The surface this binder covers is a helical face of the target, with positively charged side chains at one side and a small, mostly nonpolar patch at the other. The target is the release factor glutamine methyltransferase N-terminal domain-containing protein from Prevotella sp., and the sequence shown may be only one domain of it. The binder is a 66-residue minibinder. Structures and outcomes alike are computed: a structure prediction model scores the interface, and nothing here is measured, so whether any design really binds is unknown.

Target sequence: MKYETLWHRLTGIYDTDEAKAIVRWMLDVRFGLSLTDIVCGKIDEMSETEQSELEAMMQRLEKAEPVQYVVGIAEFCGRTFHVEPGVLIPRPETGELCRWIVESIAVGTGAGV

Starting binder sequence: QAFYDIKIDFVEQLEKKENLSPDIQRNITDTKKYLKRLKKSGDISEDDKDTAMELVRDLIAAVRNQ

Two binder helices do the modelled work. On helix 3, Asp50 forms a salt bridge with the target's Lys20, while Glu54 and Asp58 both pair with the target's Arg24. Glu54 also hydrogen-bonds to Tyr3 and lies against Tyr3 and Leu35. Nearby, Asp47 and Thr51 hydrogen-bond to the target's His8 and Glu4, respectively, and Asp47 also rests on Glu4 and Trp7. Asp48 sits near Glu4, a pairing of like charges. Leu55 fills in against the target's Leu35, Thr36 and Val39. On helix 2, Asp30 contacts Thr36 and Cys40, Tyr34 covers Val39, and Arg37 hydrogen-bonds to the backbone of Val39. This design is the first baseline.

## Q25K

The edit swaps a neutral polar side chain for a positive one on helix 2 of the binder. Gln25 has no steady contact with the target.

What Q25K does, basically, is leave predicted binding about as it was. Lys25 finds no steady partner either, which fits a position facing away from the interface. The baseline stays as it is.

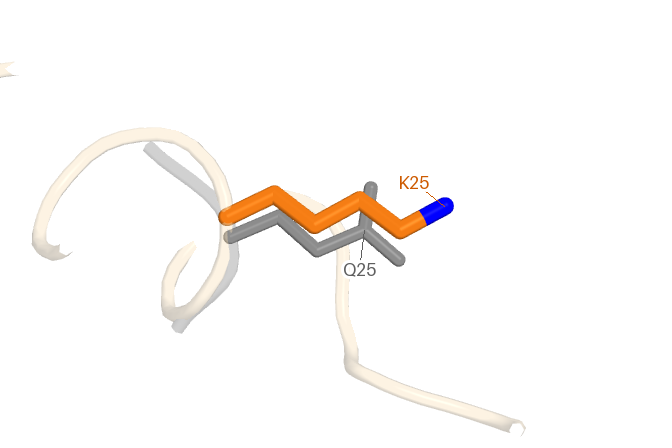
Close-up of Q25K, with the old side chain gray and the new one orange; no target residue (blue elsewhere) is close enough to be drawn. Here and below, any dashes link polar atoms that lie close in one sampled model; the text follows the consensus of the predictions, so the two can differ.

## D50E + E54W

Both edits fall on helix 3. Asp50 holds the salt bridge to the target's Lys20; Glu54 pairs with Arg24 and also contacts Tyr3 and Leu35.

With D50E + E54W introduced, the predicted affinity of the binder for the target falls sharply. The model no longer places the complex dependably, so there are no new contacts to read. Trp54 cannot supply the negative charge that faced Arg24, a likely part of the problem, but the pair doesn't show which edit does the damage. Neither is kept.

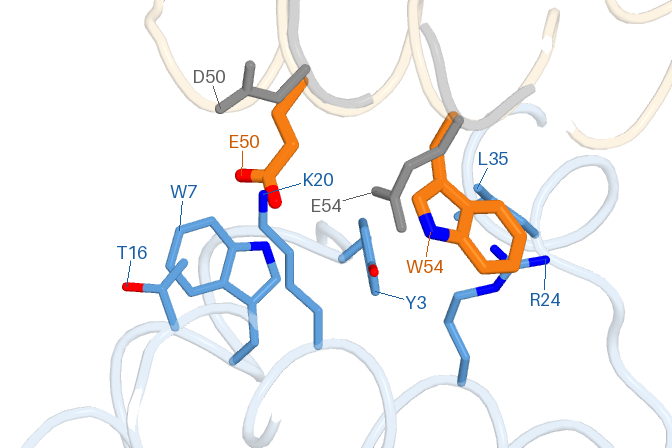
Close-up of D50E + E54W, with the target's Tyr3, Trp7, Thr16, Lys20, Arg24 and Leu35.

## D50T

Here Asp50 changes alone, to a small, neutral threonine. The contact at stake is again the salt bridge with the target's Lys20.

Variant D50T behaves as a badly compromised binder in the prediction, and the edit is dropped. No trustworthy arrangement of the complex remains. The likely reason is charge: threonine is polar but cannot form a salt bridge with Lys20.

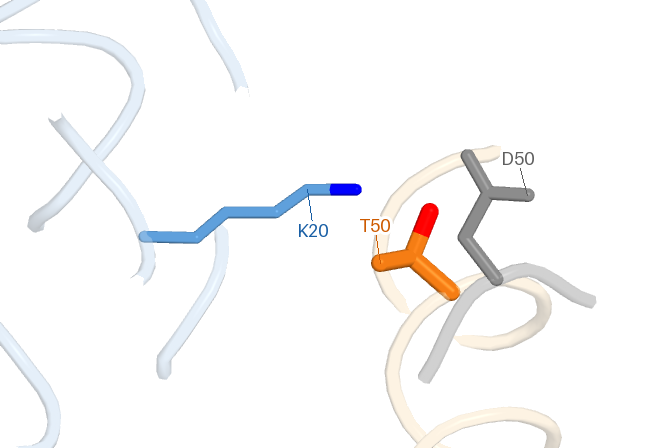
Close-up of D50T, with the target's Lys20.

## R37E

This edit reverses a charge on helix 2. Arg37 reaches the target through a hydrogen bond to the backbone of Val39.

What R37E does, basically, is reduce predicted binding by a wide margin, so Arg37 stays. The model gives no reliable position for Glu37. Glutamate is shorter and oppositely charged, so it probably cannot stand in for arginine here.

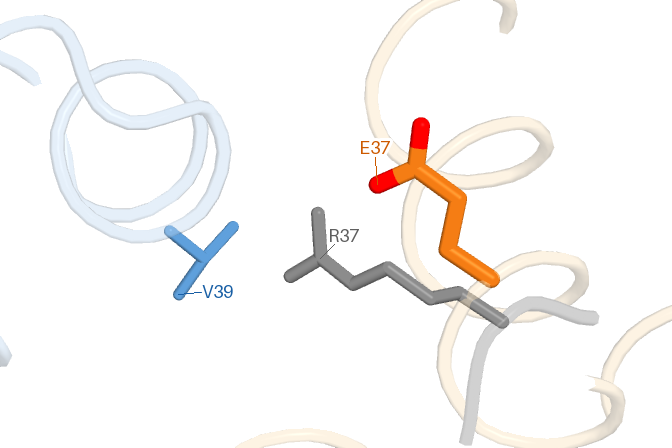
Close-up of R37E, with the target's Val39.

## D30I + T31I

Two neighbors on helix 2 become isoleucine. Asp30 lies against the target's Thr36 and Cys40, and Thr31 only grazes Thr36.

With D30I + T31I introduced, the predicted affinity of the binder for the target rises. Both edits are carried forward in the new baseline. Ile30 keeps the contacts with Thr36 and Cys40, and Ile31 still makes only a marginal one. Elsewhere, the binder's Asn27 now meets Thr36 and Thr51 meets Leu35, while Arg37 loses its hydrogen bond to Val39. A nonpolar side chain probably suits this patch better than a charged one, though the two edits share the credit.

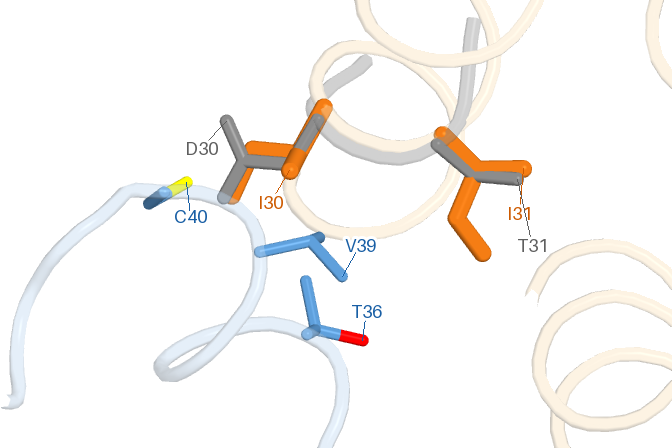
Close-up of D30I + T31I, with the target's Thr36, Val39 and Cys40.

## E54K

Glu54, on helix 3, turns from negative to positive. It carries the salt bridge to the target's Arg24, the hydrogen bond to Tyr3 and the contact with Leu35.

Variant E54K behaves as a severely compromised binder by the model's reckoning, and Glu54 is retained. The predicted complex loses its definition. Lysine would place like charge near Arg24, which likely repels where glutamate attracts.

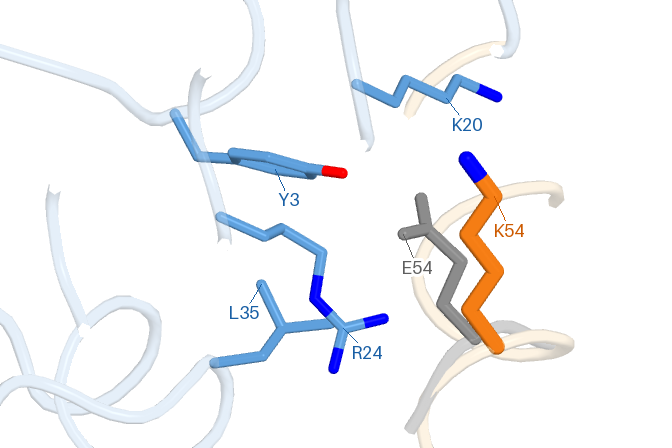
Close-up of E54K, with the target's Tyr3, Lys20, Arg24 and Leu35.

## I30F + I31L

The two isoleucines on helix 2 change to other nonpolar side chains. Ile30 touches the target's Thr36 and Cys40; Ile31 is at the fringe of Thr36.

What I30F + I31L does, basically, is reduce predicted binding drastically, so both isoleucines stay. The new side chains have no dependable placement. Since nonpolar character is preserved, shape is the likelier issue, perhaps the bulk of phenylalanine, but the edits are not separated.

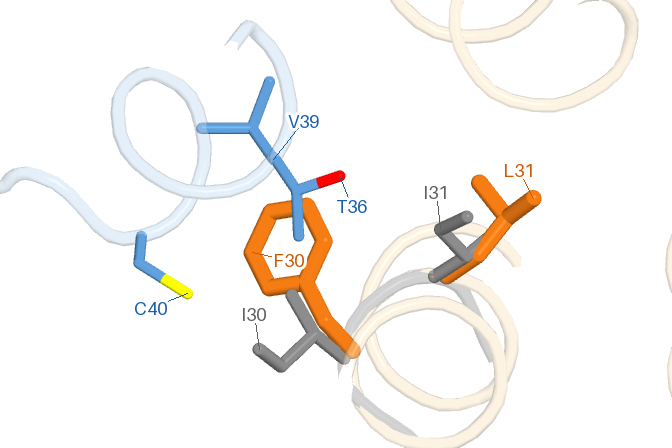
Close-up of I30F + I31L, with the target's Thr36, Val39 and Cys40.

## R37E on the new baseline

The same charge reversal is now tried beside Ile30 and Ile31. In this background Arg37 has only a marginal contact with the target's Val39.

With R37E introduced, the predicted affinity of the binder for the target again falls steeply, and the edit is not kept. The pose cannot be trusted in detail. So slight a contact doesn't explain so large a loss; the reversed charge may matter beyond this one neighbor.

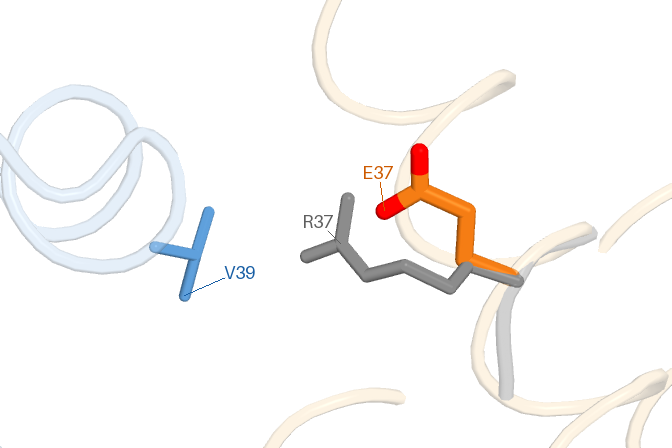
Close-up of R37E, with the target's Val39.

## I31V

This edit trims one carbon from Ile31 on helix 2, which sits at the edge of the target's Thr36.

Variant I31V behaves as a compromised binder in the prediction, a plain loss rather than a collapse. The baseline keeps Ile31. Val31 has no steady contact with the target, so the smaller side chain probably falls short of Thr36.

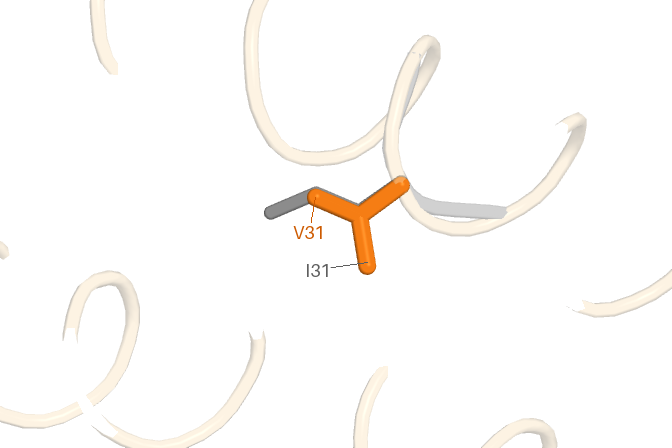
Close-up of I31V; no target residue is close enough to be drawn.

## R37Q + L55A

Arg37 on helix 2, marginally in contact with the target's Val39, becomes neutral glutamine. Leu55 on helix 3, set against Leu35, Thr36 and Val39, is cut back to alanine.

What R37Q + L55A does, basically, is reduce predicted binding severely, and neither edit is kept. The model offers no firm contacts for the pair. Alanine is too small to fill leucine's space, a likely contributor, but the loss of arginine's charge can't be ruled out.

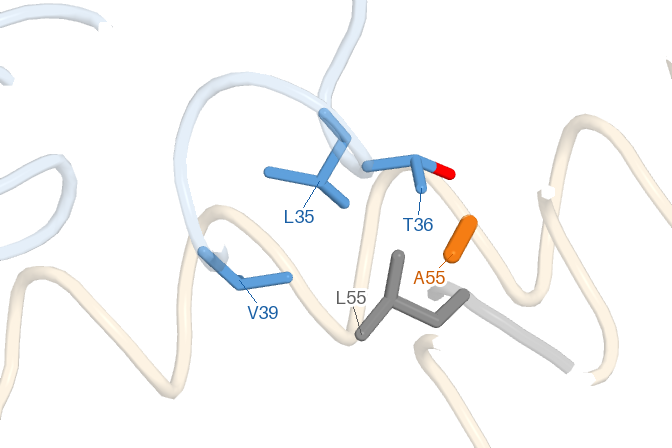
Close-up of L55A from this pair, with the target's Leu35, Thr36 and Val39.

## N27Y + D47S

Asn27 on helix 2 rests on the target's Thr36. Asp47 on helix 3 hydrogen-bonds to His8 and also contacts Glu4. The first becomes a large aromatic, the second a small neutral residue.

With N27Y + D47S introduced, the predicted affinity of the binder for the target drops heavily, so both original residues stay. No reliable complex emerges. Tyrosine's bulk and serine's missing charge are both plausible causes, and this variant can't divide the blame.

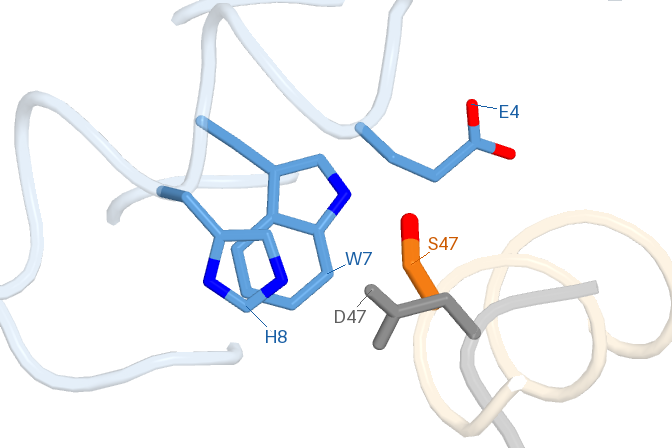
Close-up of D47S from this pair, with the target's Glu4, Trp7 and His8.

## N27D

Asn27 now changes alone, to an aspartate of nearly the same size. The old side chain lies against the target's Thr36.

Variant N27D behaves as an improved binder in the prediction and becomes the new baseline. Asp27 keeps the Thr36 contact. Elsewhere, Asp47 no longer rests against His8, and Thr51 lets go of Leu35. The listed contacts therefore don't explain the gain; they show only that the added negative charge is tolerated here.

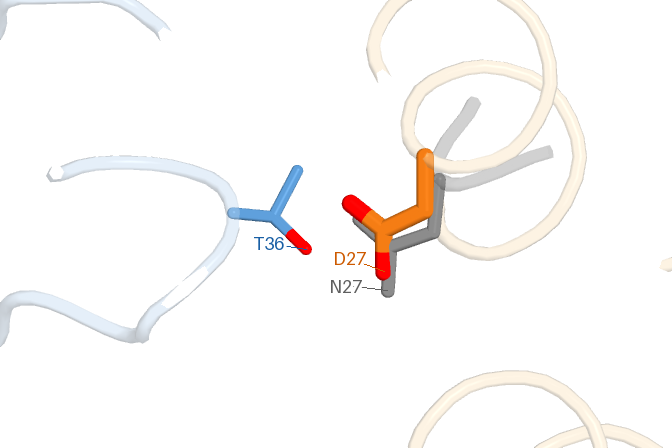
Close-up of N27D, with the target's Thr36.

## K39L

Lys39, on helix 2, has no steady contact with the target. The edit replaces its charge with a nonpolar side chain.

What K39L does, basically, is reduce predicted binding greatly, so Lys39 stays. The placement of the complex becomes unreliable. Lost contacts can't be the reason, as there were none; a greasy side chain in place of a charged one may disturb the binder itself.

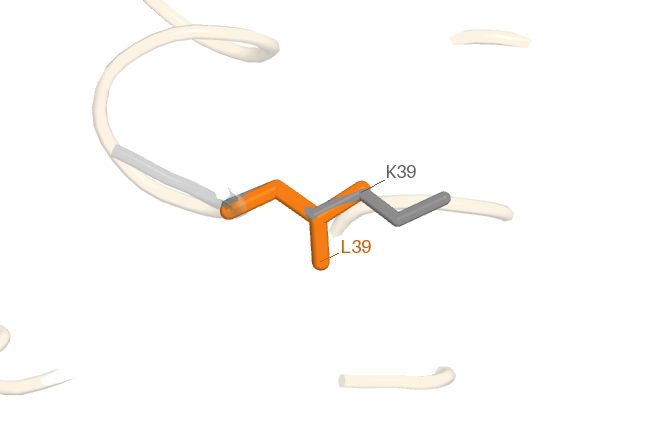
Close-up of K39L; no target residue is close enough to be drawn.

## L55V

Leu55 changes alone, to the shorter valine. From helix 3 it reaches the target's Leu35, Thr36 and Val39.

With L55V introduced, the predicted affinity of the binder for the target falls dramatically, and the edit is rejected. The model can't settle on a pose. Valine is still nonpolar, so the likely shortfall is size.

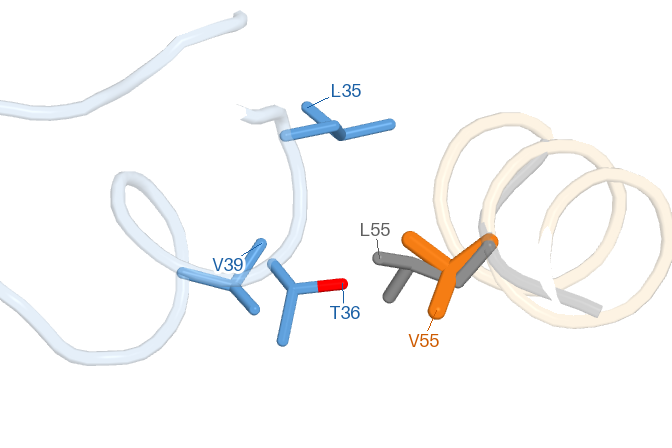
Close-up of L55V, with the target's Leu35, Thr36 and Val39.

## A2S

Ala2 sits in the loop at the start of the binder, without steady contact with the target. Serine adds a small hydroxyl.

Variant A2S behaves as an improved binder in the prediction, and Ser2 joins the baseline. It gains no steady target contact, so the interface offers no explanation.

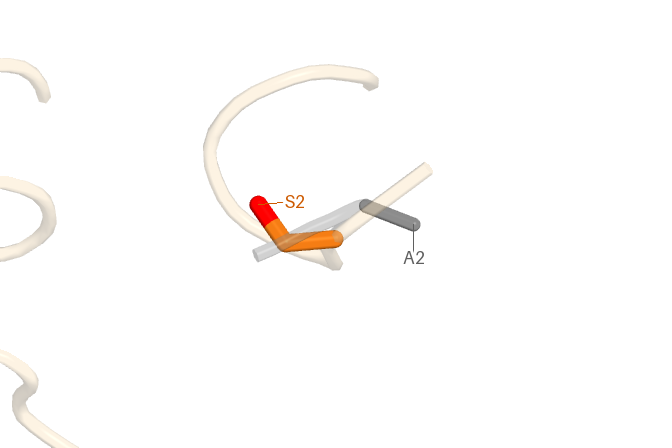
Close-up of A2S; no target residue is close enough to be drawn.

## K17R

Lys17, in a binder loop, makes no steady contact with the target. Arginine preserves its positive charge.

What K17R does, basically, is leave predicted binding about the same, and the baseline is unchanged. Arg17 remains without a steady partner, as expected for a like-for-like swap away from the target.

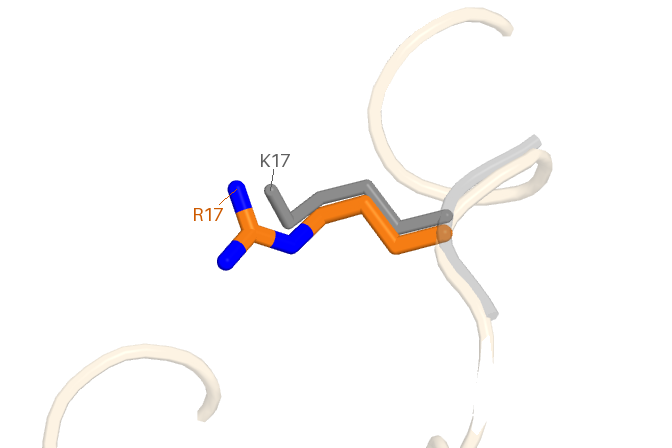
Close-up of K17R; no target residue is close enough to be drawn.

## D23K + V63I

Asp23 on helix 2 reverses its charge, and Val63 on helix 3 grows by one carbon. Neither has steady contact with the target.

With D23K + V63I introduced, the predicted affinity of the binder for the target holds about steady, and neither edit is adopted. Both new side chains also lack steady contacts, which fits the flat result.

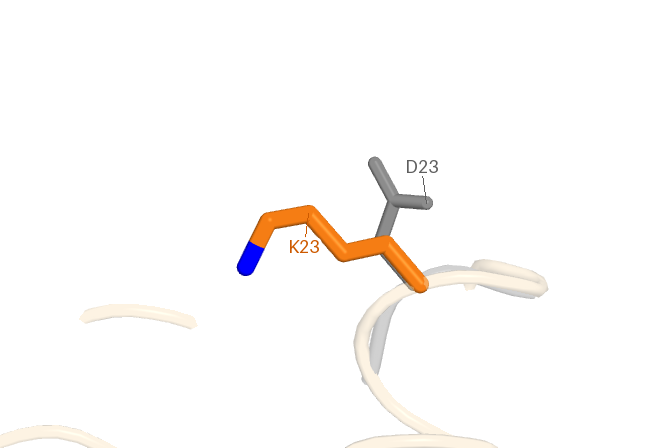
Close-up of D23K from this pair; no target residue is close enough to be drawn.

## Q25K + K33L

Q25K returns, now with Lys33 on helix 2 changed to leucine. Neither original residue steadily touches the target.

Variant Q25K + K33L behaves as a profoundly compromised binder in the prediction, and the baseline stands. The complex is no longer confidently placed. Q25K was neutral in the starting design, so suspicion falls on swapping a charge for a greasy side chain at 33, though the pair doesn't prove it.

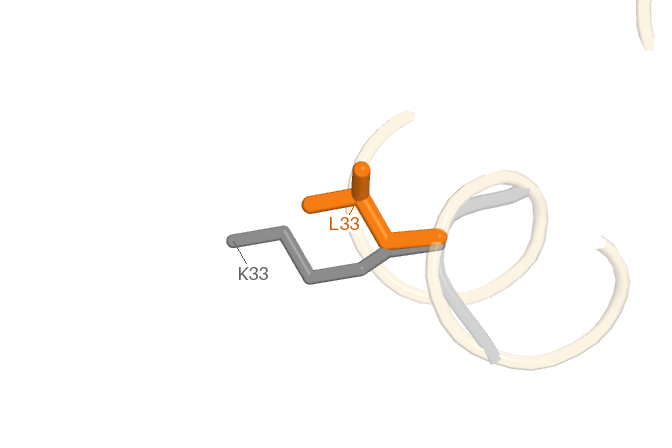
Close-up of K33L from this pair; no target residue is close enough to be drawn.

## N19G + K33L

K33L is tried again, this time with Asn19, in a loop, changed to glycine. Neither original residue has a steady target contact.

What N19G + K33L does, basically, is reduce predicted binding very strongly, and neither edit is kept. Again no dependable pose results. K33L is common to both failures, which deepens the suspicion, but glycine can loosen a loop and may contribute.

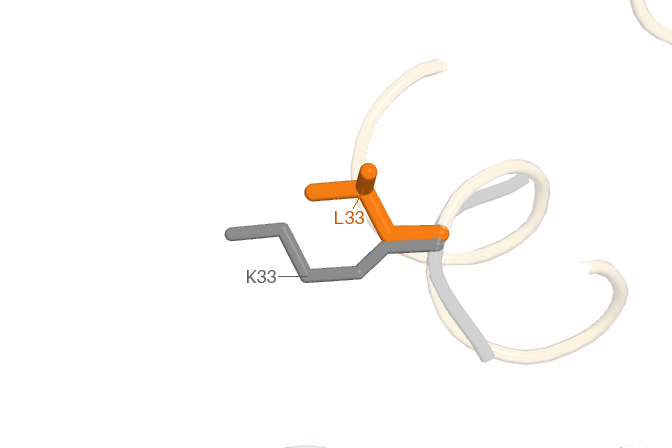
Close-up of K33L from this pair; no target residue is close enough to be drawn.

## The final design

The overall best is the baseline carrying D30I, T31I, N27D and A2S, and it is predicted to bind far better than the starting design.

Final binder sequence: QSFYDIKIDFVEQLEKKENLSPDIQRDITIIKKYLKRLKKSGDISEDDKDTAMELVRDLIAAVRNQ

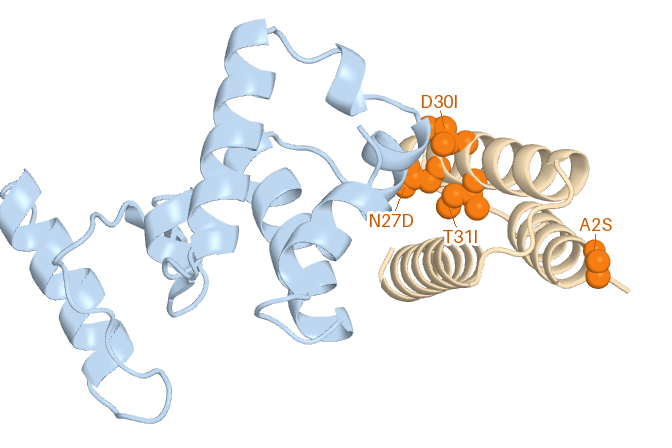
The whole final complex, with the target pale blue, the binder pale orange, and the side chains that differ from the start shown as orange spheres.

## What this target wants from a binder

The predictions favor an acidic helix 3 facing the target's Lys20 and Arg24. Position 50 needs aspartate: neutral threonine fails alone, while glutamate is tested only beside another edit. Position 54 favors glutamate, which pairs with Arg24 and, in the final model, Lys20 too; lysine fails there. Asp47, bonded to His8, is best kept, though its only test is shared with N27Y.

Against the target's Leu35, Thr36 and Val39, the predictions favor leucine at 55, since valine alone is too much of a change. Isoleucine at 30 and 31 suits the neighboring patch around Thr36 and Cys40. Trimming 31 to valine costs predicted binding, and the phenylalanine and leucine pair does worse still. Position 27 accepts a compact aspartate beside Thr36; a bulky tyrosine is doubtful.

Arg37 is worth keeping, as glutamate fails in two backgrounds even when the visible contact is slight. Away from the interface, polar or conservative changes are mostly harmless, but leucine in place of Lys39, and probably Lys33, is best avoided. The gain from Ser2 is a reminder that contacts alone don't account for every prediction.